# Mutating a minibinder against tubulin-specific chaperone A

The target is tubulin-specific chaperone A from Pristionchus.

Target sequence: MPETPEEKKFRIQQGVVKRLAKEHKSYIDETNKGVAEIAAMRATEGHDEYVLKKMVERNEESRAMIGDACRRLSVACADLATAMEALGKGEDDEGVKAAKELLESSRIQVECGAM

Starting binder: SIEELLAEVKELMRRFNEEVPPPYRPRYRRRPMHRYNDFLEALKEDPDLAESALKELIEMLKEILEEVQ

Modelled complex:
Amino acid sequence: MPETPEEKKFRIQQGVVKRLAKEHKSYIDETNKGVAEIAAMRATEGHDEYVLKKMVERNEESRAMIGDACRRLSVACADLATAMEALGKGEDDEGVKAAKELLESSRIQVECGAM
Amino acid sequence: SIEELLAEVKELMRRFNEEVPPPYRPRYRRRPMHRYNDFLEALKEDPDLAESALKELIEMLKEILEEVQ
Repeated sequence: MPETPEEKKFRIQQGVVKRLAKEHKSYIDETNKGVAEIAAMRATEGHDEYVLKKMVERNEESRAMIGDACRRLSVACADLATAMEALGKGEDDEGVKAAKELLESSRIQVECGAM
Repeated sequence: SIEELLAEVKELMRRFNEEVPPPYRPRYRRRPMHRYNDFLEALKEDPDLAESALKELIEMLKEILEEVQ
């Protein structure tokens, strides 16, 4: 049986949200790791100032990526919610349950990302 | 198609290498590289999702090229 357009859109949007949530978390983790590494480098006597400068530049880039990923994740979550409504399945549907859980975890992740 | 989207990515990367000065290339390349890795992973599971990832990569590259102009 061929997949309906609504089913295809729903499947794709779930994947998009999952990927963006993973990316968002990855940038947060990378940024936090970079902060710690920069602090350790600054505390090291005789550290290479050029290496430190590059570490800071990389960390600032990853911090900016958090904002971009957060914005794209928010849009993707709205699109998934729209696709879920268009699908027209009930709350007992396993796909709908999974999408609602994904939307909730993604919302919490965005709200708690600074922590 | 995935082939057509990859050809567009290749052309955008060629322009990136021409228009972005070498000292700034690593900085601007990190976002596109993450998207490309997402494409590779998606291709193993769902070609439609992989196509969506490539379209997003194309938009990101266009935004970068616009910023550096």

All structures and changes in binding described here come from prediction, not experiment.

## 1. Position 27

Changing R to F at position 27 is expected to give a weaker binder than the starting design, our first reference. This loop arginine rests against target E61, whereas the variant cannot be placed reliably. An acidic neighbour probably suits arginine better than an uncharged ring.

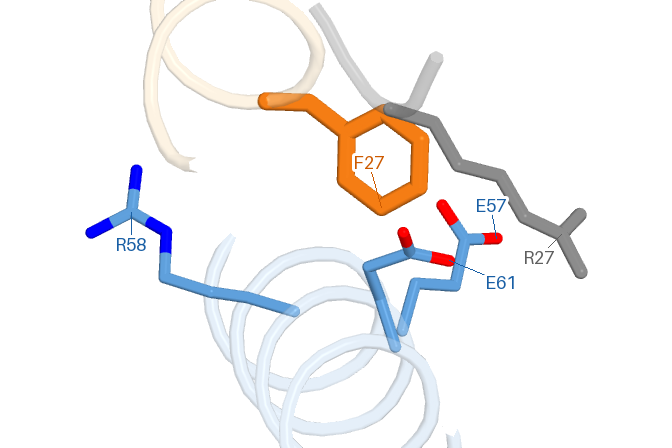
R to F at position 27 near target E57, R58 and E61, with the old side chain gray, the new one orange and target residues blue. Each close-up shows one of several predicted models, with close polar atoms joined by dashes; the text counts only contacts that most of the models share.

## 2. Position 30

With R to Q at position 30, the variant comes out behind in the prediction. In helix 2, the arginine forms salt bridges with target E30 and E61, hydrogen-bonds to the backbone of R58, and lies against R58 and M65. Glutamine is shorter and neutral, which may explain why the variant's pose is uncertain.

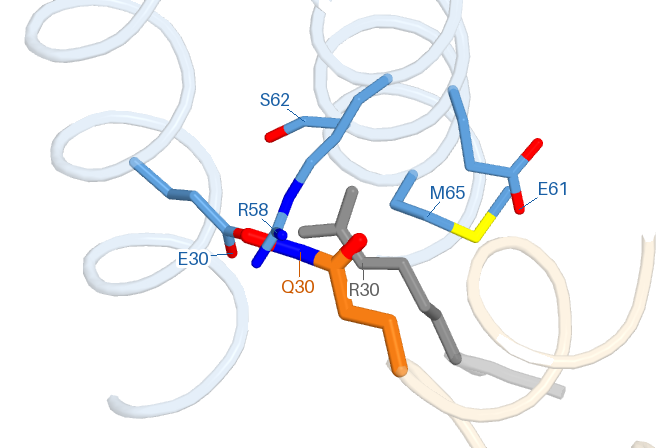
R to Q at position 30, with target E30, R58, E61, S62 and M65.

## 3. Position 26

P to K at position 26 leaves predicted binding about level. This loop proline has no steady contact with the target, so there may be little to lose, although the lysine variant's placement is unreliable. The starting design remains the reference.

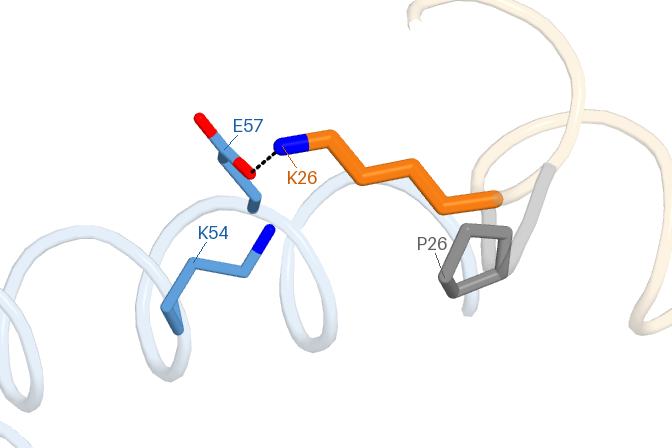
P to K at position 26, near target K54 and E57.

## 4. Position 31

The prediction is essentially unchanged by R to V at position 31, and the mutation is not kept. Both side chains touch target M65 from helix 2, though binder R27 loses contact with target E61. The positive charge appears dispensable here.

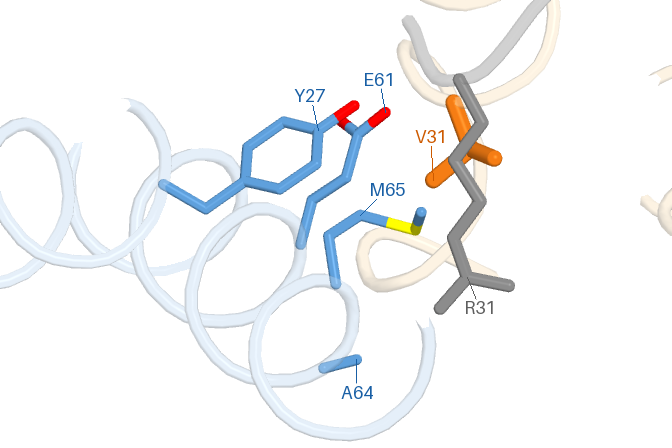
R to V at position 31, with target Y27, E61, A64 and M65.

## 5. Position 46

A weaker binder is expected from D to P at position 46. The aspartate, in the loop before helix 3, forms a salt bridge with target R11. Proline removes the charge and constrains the backbone, and either could account for the variant's poorly defined pose.

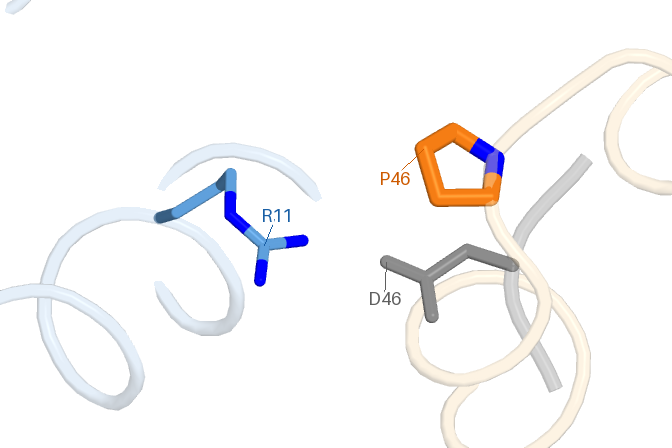
D to P at position 46, beside target R11.

## 6. Position 63

E to F at position 63 comes out ahead in the prediction and becomes the reference. This helix 3 residue trades a salt bridge with target R72 for packing against A64, M65 and D68. Covering that partly nonpolar surface is plausibly worth more than an exposed ion pair.

The pose also shifts. Binder R27, Y28 and R31 gain contacts with target R58, E61 and Y27, respectively. Binder H34 leaves target Y27, and binder R30 loses its bonds to target E61 and the R58 backbone.

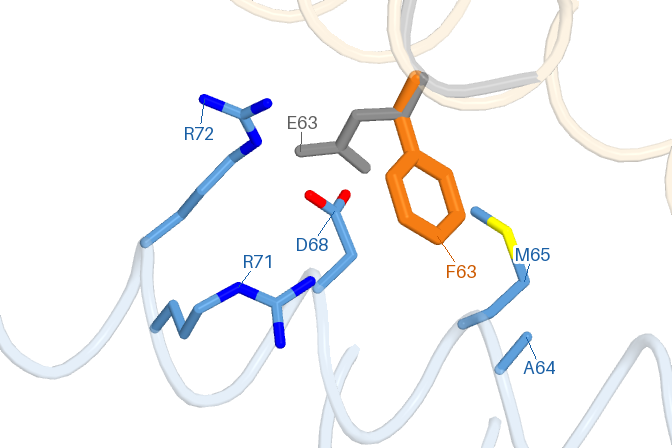
E to F at position 63, with the old binder laid onto the new pose beside target A64, M65, D68, R71 and R72.

## 7. Position 25

The variant with R to K at position 25 is expected to bind more weakly. The loop arginine touches target E61, while lysine finds no steady partner. Binder Y28, L49 and E59 also lose their contacts with target E61, I12 and R72, respectively. Since the charge is preserved, arginine's reach or flat end may be what matters.

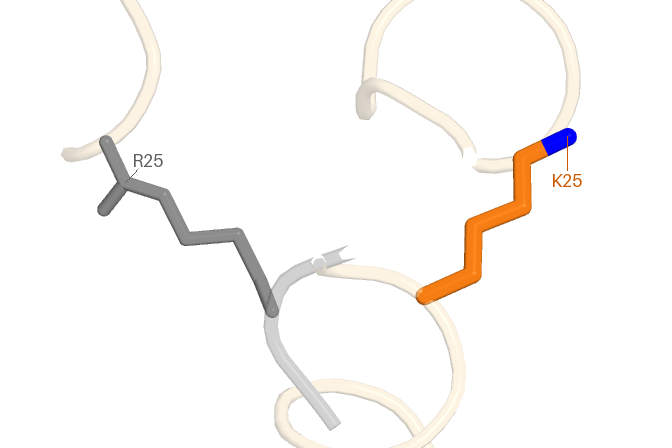
R to K at position 25, with the old binder laid onto the new pose and no target residue close enough to draw.

## 8. Position 48

D to T at position 48 falls far behind in the prediction. Near the start of helix 3, the aspartate bridges to target K8 and R11 and nestles against K8 and I12. Threonine cannot pair with those charges, and the variant has no dependable placement, suggesting that this acid is an anchor.

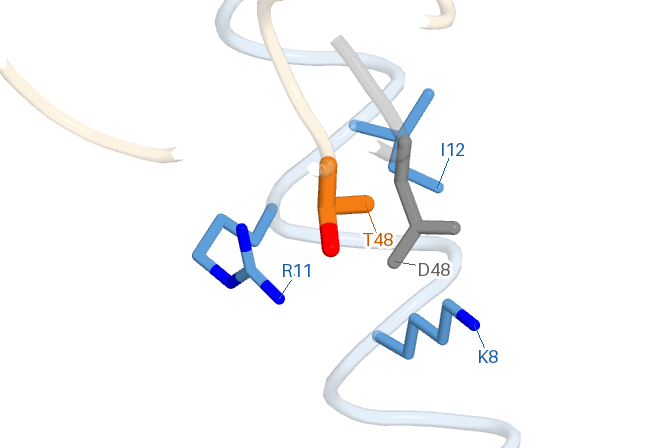
D to T at position 48, with target K8, R11 and I12.

## 9. Position 60

Mutating M to V at position 60 is expected to weaken binding. The methionine extends from helix 3 to meet target M65. The variant's pose is unresolved, but a short, branched valine may well fail to span that distance.

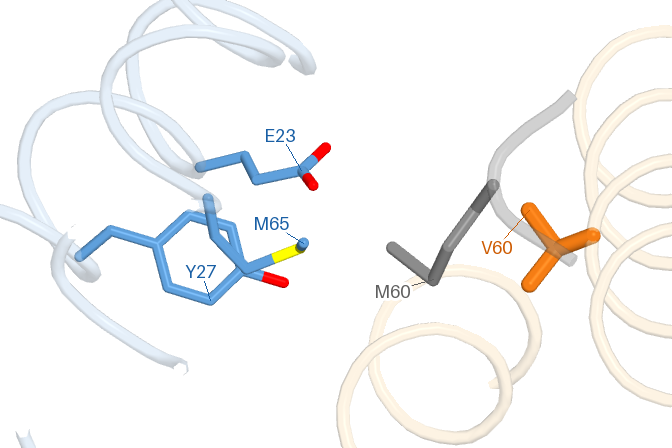
M to V at position 60, with target E23, Y27 and M65.

## 10. Position 63

F to M at position 63 comes out behind in the prediction. The reference's ring covers target A64, M65 and D68, while the methionine variant cannot be positioned with confidence. Methionine is also hydrophobic, so hydrophobicity alone seems insufficient.

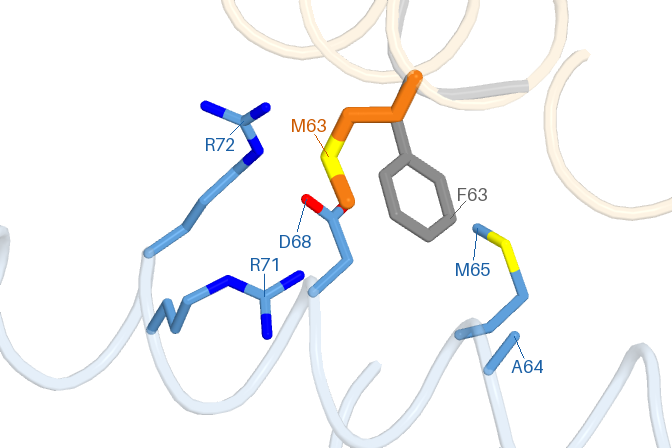
F to M at position 63, with the variant laid onto the earlier pose beside target A64, M65, D68, R71 and R72.

## 11. Position 63

With F to I at position 63, a much weaker binder is expected. No trustworthy pose emerges to show what replaces the ring's contacts with target A64, M65 and D68. Isoleucine branches close to the backbone and probably cannot offer the same broad face.

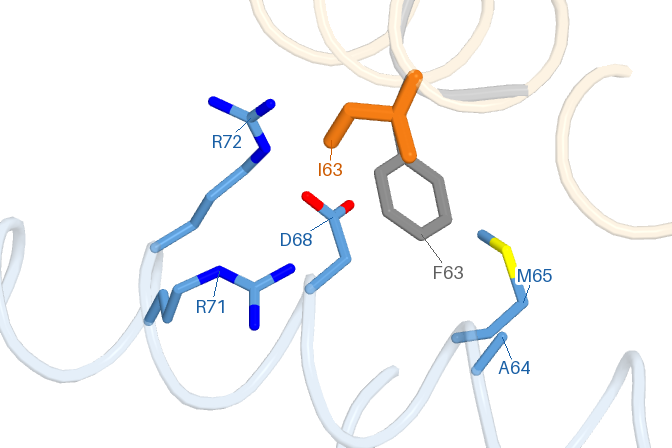
F to I at position 63, with the variant laid onto the earlier pose beside target A64, M65, D68, R71 and R72.

## 12. Position 35

The prediction puts R to A at position 35 behind the reference. The helix 2 arginine forms a salt bridge with target E23, whereas alanine makes no lasting contact. The pose shifts, binder R31 swaps target E30 for D68 as its partner, and binder R27 and Y28 leave target R58 and E61. The bridge to E23 may help hold the helix in register.

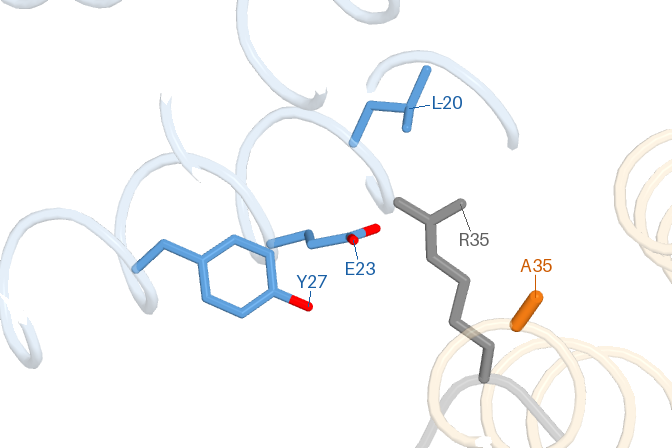
R to A at position 35, with target L20, E23 and Y27.

## 13. Position 63

F to V at position 63 is expected to make a weaker binder. Valine is probably too small to cover target A64, M65 and D68 as the ring does, though its pose is uncertain. The contacts do not explain why it loses less than isoleucine.

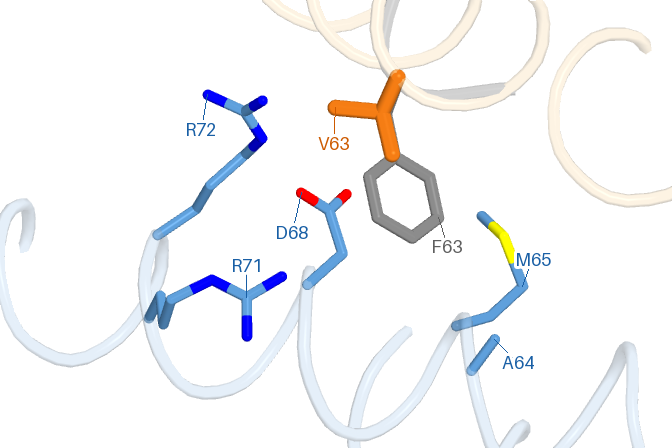
F to V at position 63, with the variant laid onto the earlier pose beside target A64, M65, D68, R71 and R72.

## 14. Position 64

The variant carrying I to M at position 64 trails in the prediction. This helix 3 isoleucine only grazes target M65, and the variant gives no reliable pose. So marginal a contact does not explain the loss.

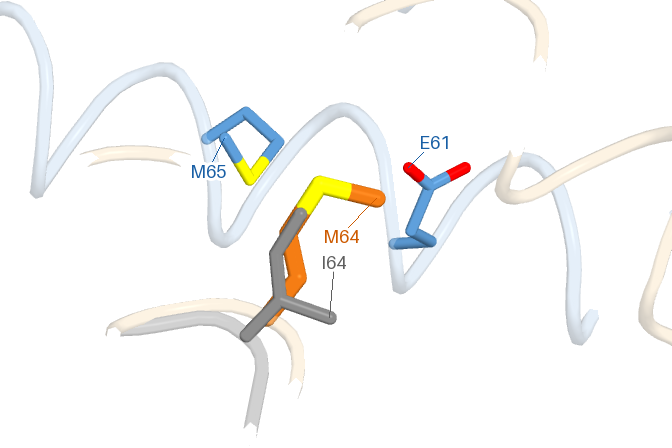
I to M at position 64, near target E61 and M65.

## 15. Position 60

Weaker binding is expected from M to L at position 60. The methionine lies against target M65, while the leucine variant's placement is doubtful. Leucine has a similar volume but, like valine, is branched and shorter, pointing to a need for reach and flexibility.

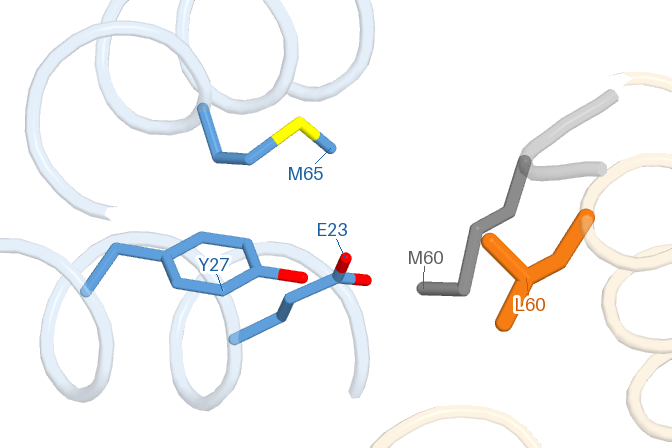
M to L at position 60, with target E23, Y27 and M65.

## 16. Position 31

R to F at position 31 comes out far ahead in the prediction and becomes the new reference. The arginine touches target Y27 and M65 and bridges to E30. Phenylalanine gives up that bridge, keeps Y27 and M65, and adds E61 and S62. The ring seems to fill space that valine, tried on the starting design, could not.

Binder R30 also regains its bonds to target E61 and the R58 backbone, and binder A53 meets target R19. Meanwhile, binder R27 leaves target R58 and E61, and binder L49 leaves target G15.

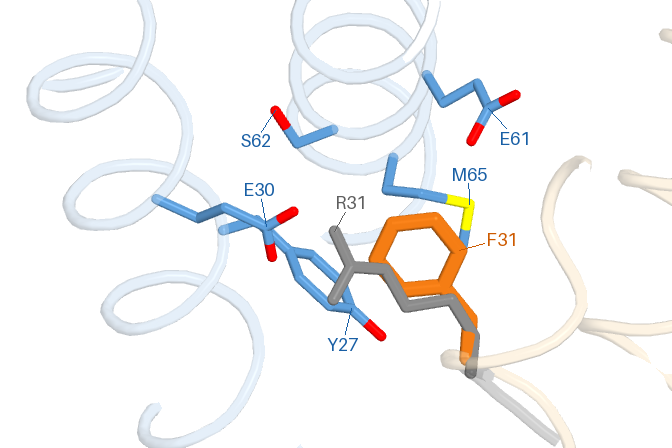
R to F at position 31, with target Y27, E30, E61, S62 and M65.

## 17. Position 34

H to V at position 34 is expected to yield a weaker binder. This helix 2 histidine has no steady target contact in the reference, and valine merely brushes target E23. The cost may be indirect. Although binder R27 regains target E61, binder Y28 loses its backbone hydrogen bond to E61 and its contact with M65, and binder R30 releases the backbone of target R58.

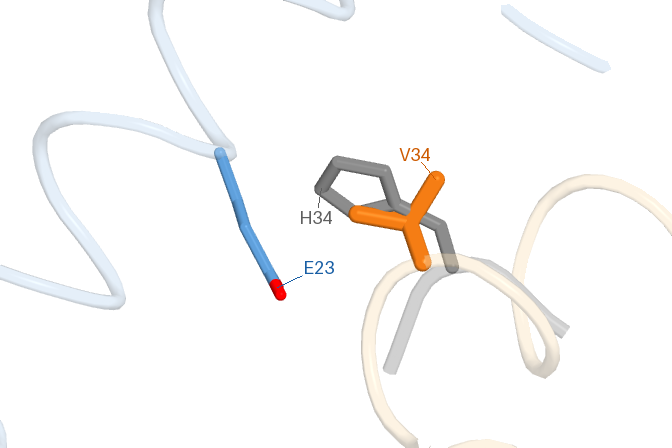
H to V at position 34, near target E23.

## 18. Position 38

With D to N at position 38, the variant ends up far behind in the prediction. The helix 2 aspartate sits near the like charge of target E23, while the neutral asparagine leans on target R19. Binder H34 gains contacts with target S26 and E30, and binder E41 bridges to target K22.

However, binder Y28 loses target M65, and binder R30 loses its bonds to target E61 and the R58 backbone. Those losses apparently outweigh the new contacts and any relief of repulsion.

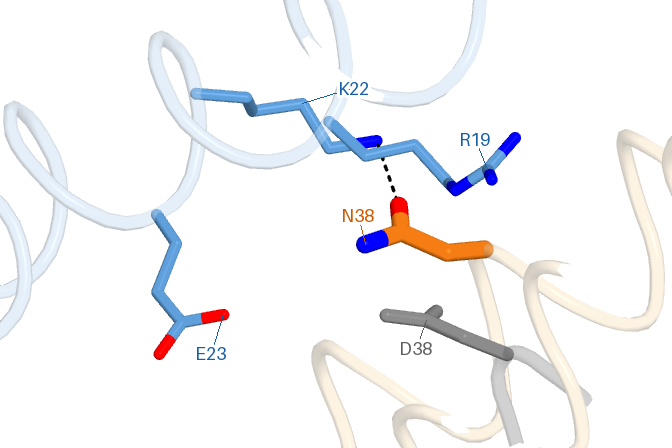
D to N at position 38, with target R19, K22 and E23.

## 19. Position 60

M to L at position 60, now on the reference carrying F31, is expected to give a much weaker binder. Leucine loses methionine's contact with target M65 and only skims D68 and R72. Binder R30 and F31 both lose target E61, and R30 also lets go of the target R58 backbone. Methionine's fit thus appears to support the neighbouring contacts.

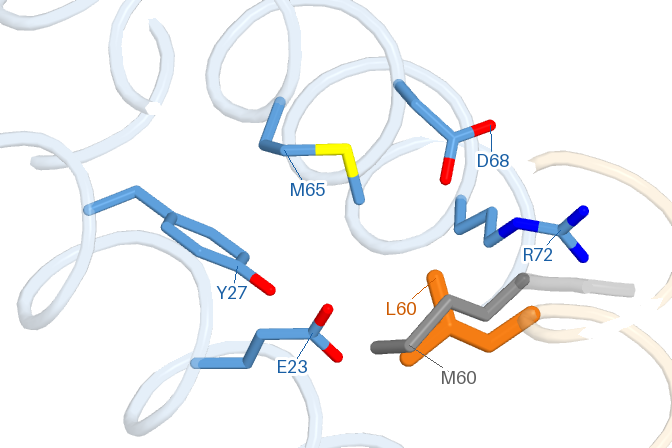
M to L at position 60, with target E23, Y27, M65, D68 and R72.

## The final design

The best design overall is variant 16, which carries E to F at position 63 and R to F at position 31. It is expected to be a much stronger binder than the starting design, and its interface is predicted with confidence.

Final binder: SIEELLAEVKELMRRFNEEVPPPYRPRYRRFPMHRYNDFLEALKEDPDLAESALKELIEMLKFILEEVQ

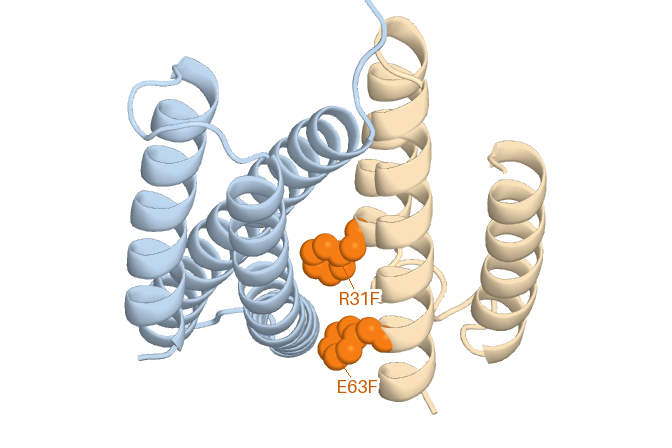
The final complex, with the target pale blue, the binder pale orange and the side chains that differ from the start as orange spheres.

## What this target wants

The predictions favor hydrophobic packing around target M65. Binder F31 covers it along with Y27, E61 and S62, binder F63 covers it along with A64 and D68, and binder Y28 and M60 also reach it. Aromatic rings do best among the residues tried at 31 and 63, and unbranched methionine does best at 60.

Around this patch, they favor complementary charges: arginine at binder position 30 for target E30 and E61, arginine at 35 for target E23, and aspartates at 46 and 48 for target R11, with D48 also pairing with K8. Binder S52, A53 and E56 meet target R19, and binder E59 meets target R72, though these positions are untested.

The predictions argue against removing the charges at binder positions 30, 35, 46 and 48, putting aliphatic side chains at 63, or using branched ones at 60. They also favor keeping binder R25, R27, H34, D38 and I64, since even a residue with little contact or an apparently awkward charge can be costly to replace.